The target is an RNA polymerase sigma factor 70 region 1.1 domain-containing protein from Chloroflexota.

Target sequence: MSEQPSAPHELASPLARLFHIARQQGYLTYDDILAVMPEPDQDLDQLDRLYAALLAAGIPYGDASAFDEGAK

Starting nanobody, numbered sequentially along the chain: QVQLQESGGGTVQPGGSLKLSCSAAPEIVNSIRAMGWFRQAPGQEREFVAGIYVLGGRTYYADSVKGRFTISRDNAMNAVYLQMNSVKAEDTAVYYCAALLIGRRDIEGDEYAYWGQGTQVTVSS

This is the structural model for those sequences.
């Protein structure tokens, strides 16, 4: 019996993985982004596509502290 | 209203140190890609001094300040700092904090959207 199949995020682009996280938790933190894209300034096009997708989906992003308080 | 607020300017002796601070208004923080410091001396064009990306924290410096100035950022305070060490007479200028917005790329360029009012730094023997 296979383990629960992971979403294909292990093989997916950084954008697909980050958007999956964002949709699951309803927000995306800068720490979440850095965990997947540790050098985001080396591909600002990719980062801008992520921000555009988050904005289009109505998913907020920012520093983790903004959501610990707001999540309550 | 004021979107960026500088502080910390003043008079310092050659070889001395000074730390500049800049805070960003909460309403613009999530739009900022990078924060920068620029300076303008009388009769000269405004020039890039240092910049820092919000995400990842990579820093950039003008050649004239490398090794003497350090830019840093405090995420929790929405603030950026310029530590000025080993200052020289040529560092005398009005220093401006500026914010580069998401969608722009050139941290050393002229596309910064928000600017502080400036703080005077005078290097005087």

All structures and effects described here were computed rather than measured, with each outcome resting on how a predicted interface scored.

The first variant, V29P+S31I in CDR1, was predicted to bind more tightly than the starting nanobody and became the baseline. Neither position made a consistent target contact before or after, although binder R58 gained a salt bridge to target E39. Proline restricts the backbone and may have helped shape the loop, but the two replacements were not separated here.

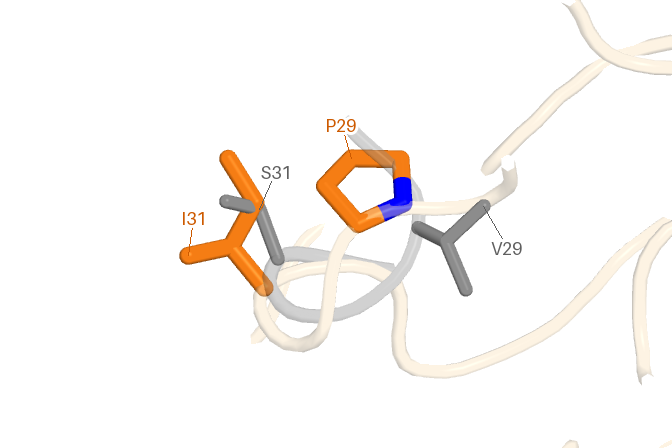
V29P+S31I, with old side chains in gray and new ones in orange; target residues, blue in other close-ups, are too distant to appear. Each close-up shows one of several predicted models, with close polar atoms joined by dashes; the text follows the consensus of the predictions, so the two can differ.

N30Y, also in CDR1, scored below the new baseline. Asparagine had hydrogen-bonded to target Y61 through both its backbone and its side chain. Tyrosine kept the backbone bond and the packing but lost the side-chain bond, suggesting that the small amide suited this spot. The salt bridge to target E39 also disappeared.

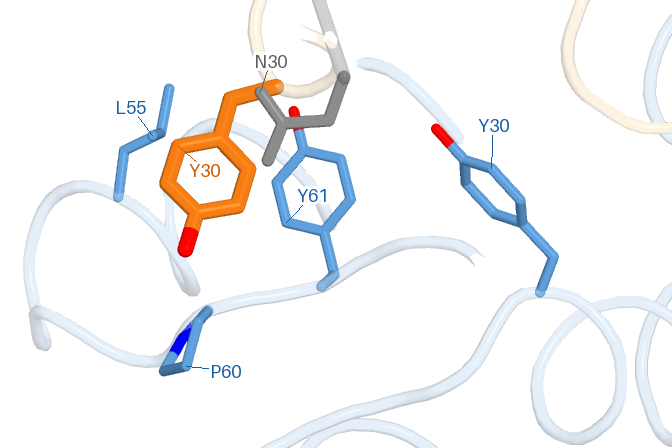
N30Y beside target Y30, L55, P60 and Y61.

The CDR2 pair Y53H+L55F was predicted to bind far worse. Binder Y53 had rested against target D41, while binder L55 sat among target Y30, I33, L34, P40 and L47. The variant could not be placed reliably on the target. Phenylalanine may have been too bulky for that hydrophobic pocket, though the histidine could also have been responsible.

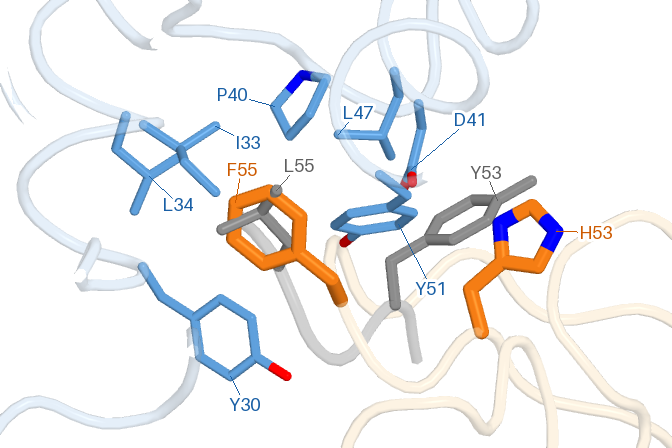
Y53H+L55F with target Y30, I33, L34, P40, D41, L47 and Y51.

Combining N30K+I102V, in CDR1 and CDR3, weakened predicted binding. Lysine still lay against target Y61 but made none of asparagine's hydrogen bonds to it, and the bridge to target E39 was lost. Valine kept isoleucine's contact with target Y51 while offering less nonpolar surface, so either replacement could have contributed.

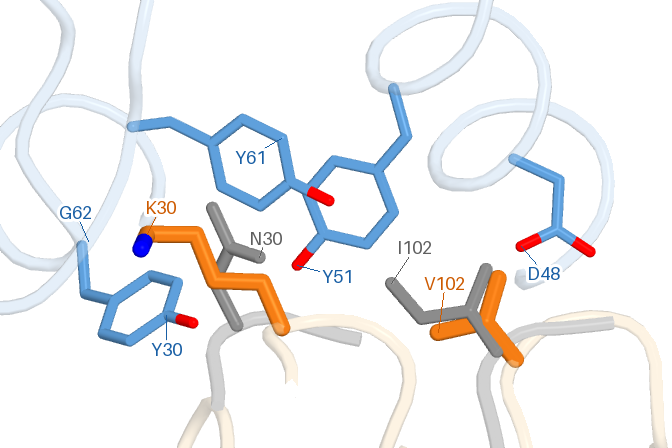
N30K+I102V near target Y30, D48, Y51 and Y61.

I31S+R33H in CDR1 scored below the baseline. Position 31 had no stable target contact with either side chain. At position 33, histidine leaned on target Y51, giving up arginine's contact with target L44 and its salt bridge to D48. Losing that charge pair plausibly outweighed the gains elsewhere, which included backbone hydrogen bonds from binder G57 and R58 to target D41.

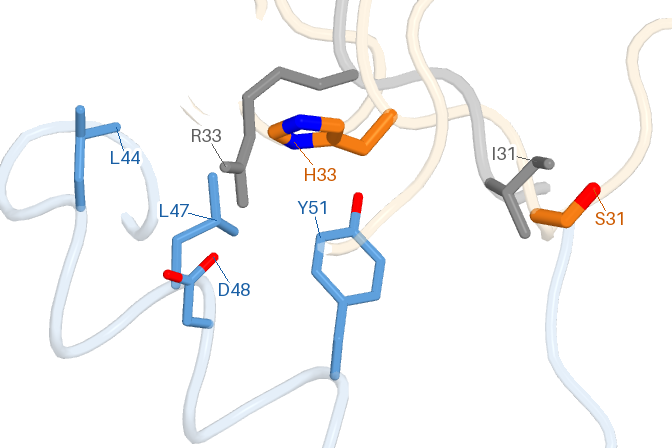
I31S+R33H with target L44, L47, D48 and Y51.

G56V+R105H, spanning CDR2 and CDR3, was predicted to be very harmful. Binder G56 had only grazed target L34, and R105 had formed a salt bridge with target D45. Histidine, mostly uncharged at neutral pH, is a poor substitute in such a pair, but with no dependable model of the complex, this variant alone could not show which replacement mattered.

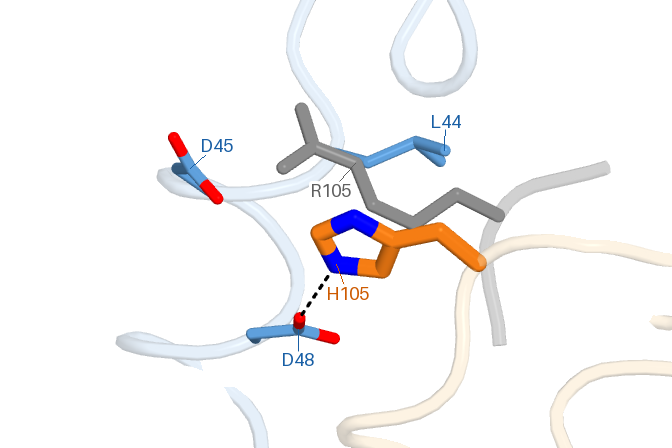
R105H near target L44, D45 and D48.

With L55A alone, the nanobody was predicted to bind much more weakly. No convincing bound arrangement emerged. Alanine is too short to fill the space leucine had occupied among target Y30, I33, L34, P40 and L47, which points to this CDR2 leucine as a hydrophobic anchor.

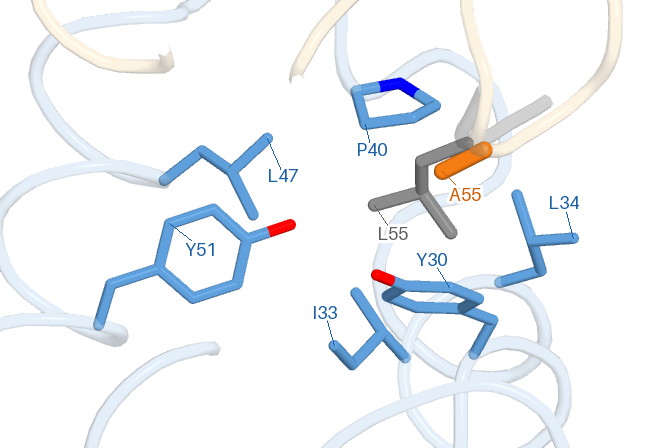
L55A laid onto the earlier design's pose, among target Y30, I33, L34, P40, L47 and Y51.

R33H+I102R scored far below the baseline. Histidine again lost the salt bridge to target D48, settling against target L47 and Y51. The new arginine kept contact with Y51 and hydrogen-bonded to target Y61, but the nanobody shifted and binder R58 lost its salt bridges to target E39 and D41. The added contacts apparently could not compensate.

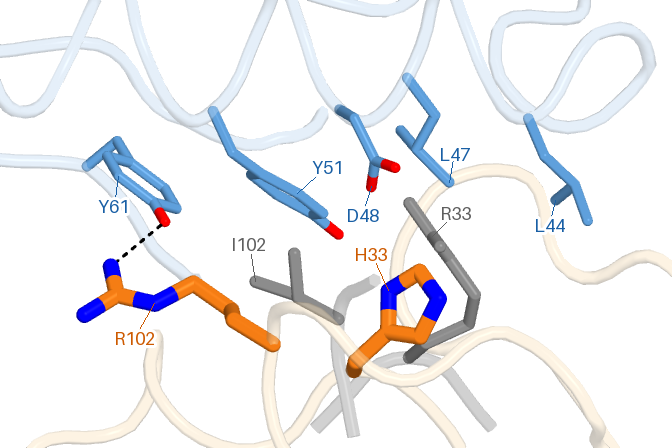
R33H+I102R with target L44, L47, D48, Y51 and Y61.

On its own, G56V was predicted to bind far worse, showing that it could do severe damage without R105H. The complex again had no reliable arrangement. Because glycine had merely brushed target L34, its value probably lay in its small size, or in allowing a backbone turn beside the leucine anchor that valine could not adopt.

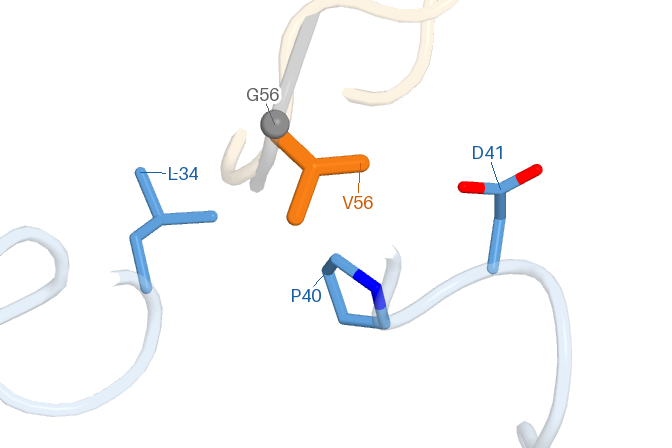
G56V laid onto the earlier design's pose, near target L34, P40 and D41.

N30L+I102L+G103N brought a large drop in predicted binding. Binder L30 lacked the side-chain hydrogen bond to the backbone of target Y61, L102 still met target Y51, and N103 lost glycine's light touch on target D48. Binder R33 also left target L44, and the bridge to target E39 broke. No single replacement could be blamed.

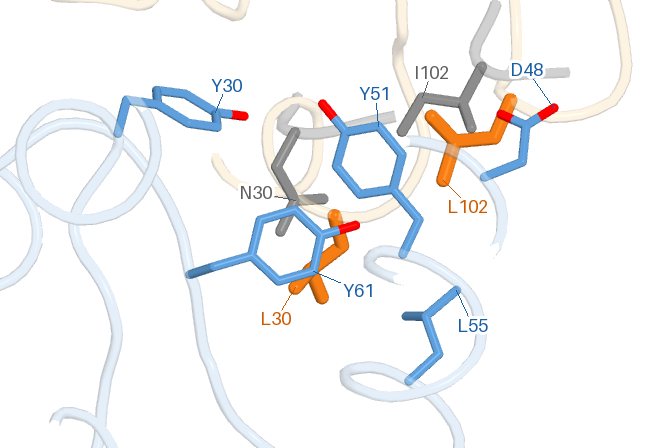
N30L+I102L with target Y30, D48, Y51, L55 and Y61.

I32F+R33K+Y53F, across CDR1 and CDR2, scored above the baseline and took its place. Binder F32 only skimmed target Y51. K33 kept the salt bridge to target D48 but lay against L47 and Y51 instead of L44, while F53 added target L44 and L47 to its contact with D41. Nearby, binder L55 reached target Y51, and the backbones of G57 and R58 hydrogen-bonded to target D41. Fuller coverage of the hydrophobic helix face may explain why the trio gained even though R58 lost its salt bridges.

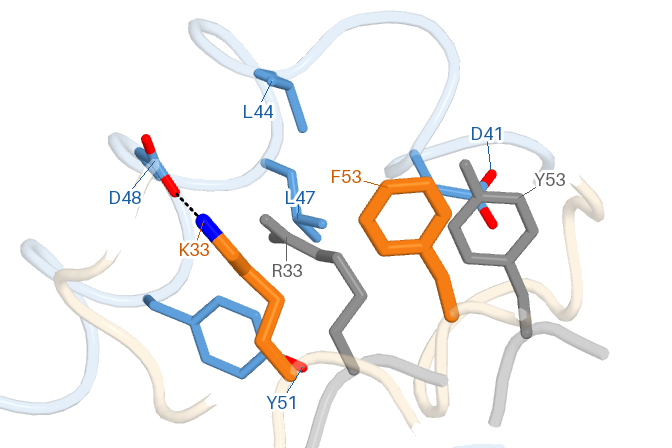
R33K+Y53F beside target D41, L44, L47, D48 and Y51.

P29L in CDR1 was predicted to be harmful. Proline had made only glancing contact with target Y30, whereas leucine formed a backbone hydrogen bond to it. The contacts therefore did not explain the decline, though a loss of loop stiffness might.

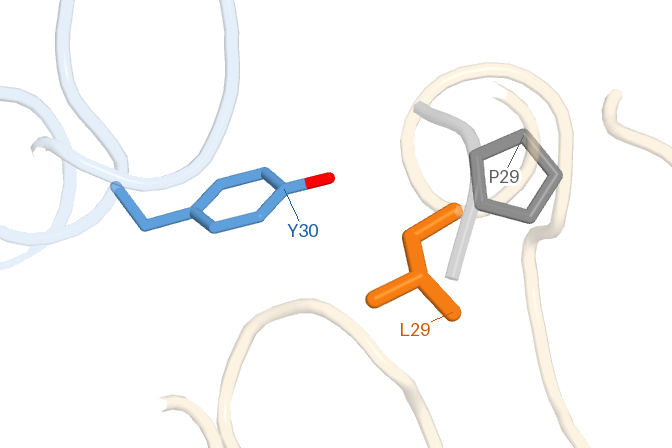
P29L next to target Y30.

The K33W variant was predicted to bind much more weakly. Tryptophan lay against target L44, L47 and D48 but could not replace lysine's salt bridge to D48. Binder G57 and R58 also lost their backbone bonds to target D41, which paired with the side chains of binder R58 and Y60 instead. Both the missing charge and the added bulk probably counted.

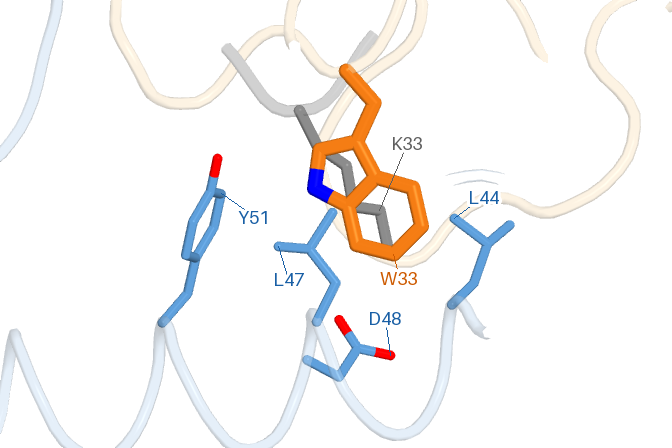
K33W with target L44, L47, D48 and Y51.

I102Y in CDR3 was predicted to bind better and was carried forward. Isoleucine had contacted only target Y51, but the larger aromatic ring extended along the helix to target A52 and L55, likely burying more nonpolar surface. Binder I31 now met target L55 too, and the backbone of binder G103 hydrogen-bonded to target D48, although the binder's own L55 lost contact with Y51.

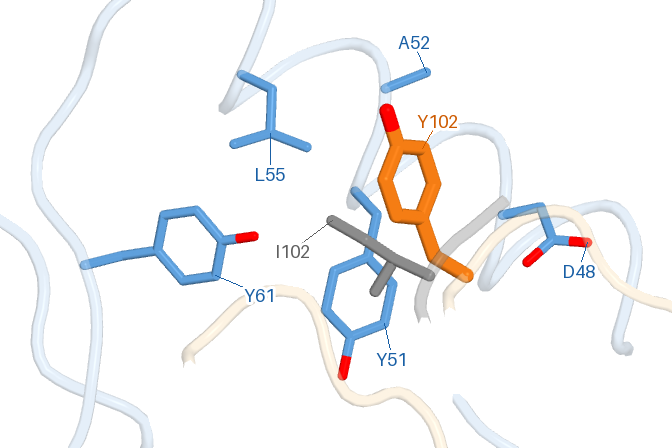
I102Y among target D48, Y51, A52, L55 and Y61.

The reversion F53Y scored far below this baseline. The ring still touched target D41, L44 and L47, but binder R58 lost a hydrogen bond to the D41 backbone, and R105 lost a salt bridge to target D48. Tyrosine adds only a hydroxyl, so that polar group seemed to fit poorly beside the target's leucines.

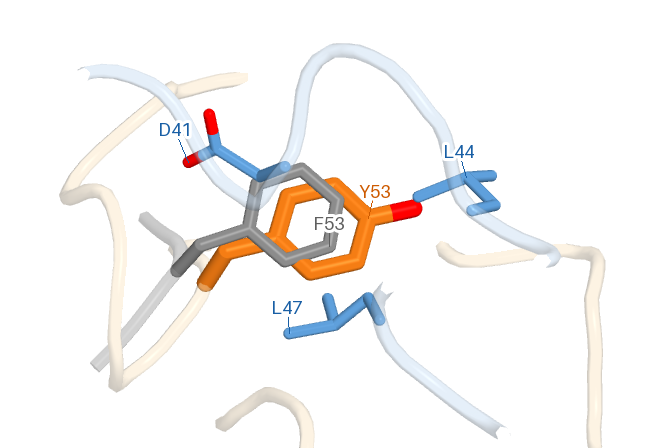
F53Y beside target D41, L44 and L47.

Restoring arginine with K33R was predicted to be very harmful. The salt bridge to target D48 survived, but the side chain moved from target L47 and Y51 back to L44. Binder I31 lost target L55, and the G57 and R58 backbone bonds to target D41 gave way to an R58 salt bridge. Charge alone was evidently not enough, and lysine's slimmer tip probably fitted these surroundings better.

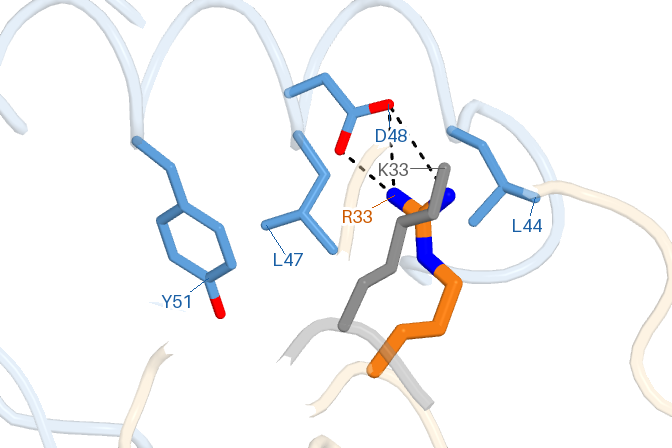
K33R with target L44, L47, D48 and Y51.

For V54I+L101P+G109S, predicted binding was far weaker. Position 54 in CDR2 stayed against target Y30, and neither CDR3 position made a lasting target contact before or after, leaving the result unexplained by contacts. Proline might have distorted the loop beside binder Y102, but it was not tested alone.

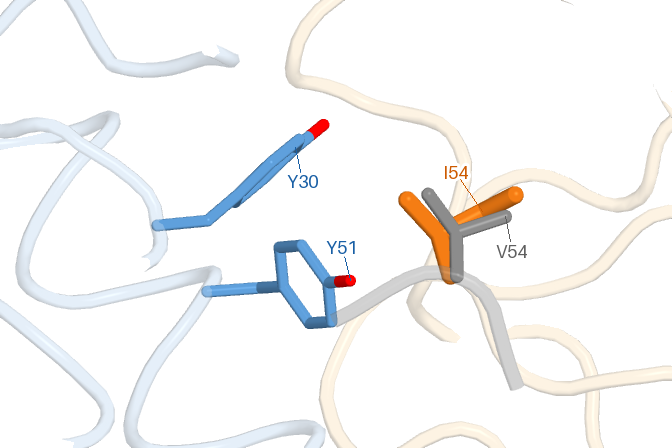
V54I near target Y30 and Y51.

The best design overall carried V29P+S31I+I32F+R33K+Y53F+I102Y. It had a confidently modelled interface and was predicted to bind far more tightly than the starting nanobody.

Final sequence: QVQLQESGGGTVQPGGSLKLSCSAAPEIPNIFKAMGWFRQAPGQEREFVAGIFVLGGRTYYADSVKGRFTISRDNAMNAVYLQMNSVKAEDTAVYYCAALLYGRRDIEGDEYAYWGQGTQVTVSS

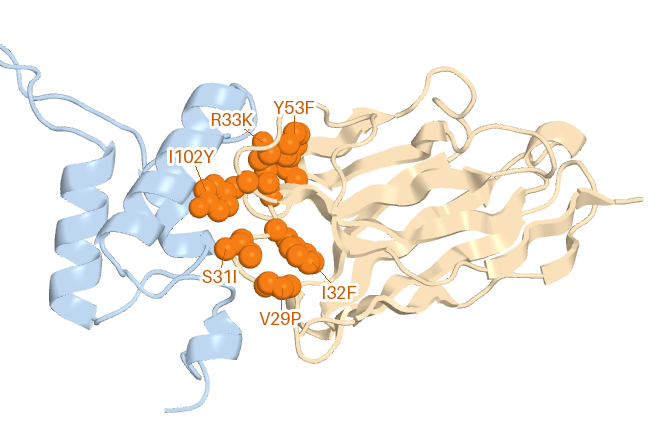
The whole final complex, with the target in pale blue, the binder in pale orange and side chains that differ from the start as orange spheres.

For this target, the predictions favored closely fitted hydrophobic contacts bordered by polar ones. On the binder, that meant leucine at 55 for the pocket formed by target Y30, I33, L34 and P40, phenylalanine at 53 against target L44 and L47, and tyrosine at 102 across target Y51, A52 and L55. Lysine at 33 combined packing with a salt bridge to target D48, and asparagine at 30 hydrogen-bonded to target Y61. The target's acidic residues also found partners in binder R105 for D45 and D48, framework R73 for D63, and the CDR2 backbone for D41, though these were not tested individually.

The predictions also favored keeping binder P29 and G56, probably for loop shape, despite their minimal contact. They argued against shrinking the leucine anchor, adding a hydroxyl at 53, giving up the amide at 30, or putting anything bulkier than lysine at 33 in the finished interface, even a residue with the same charge.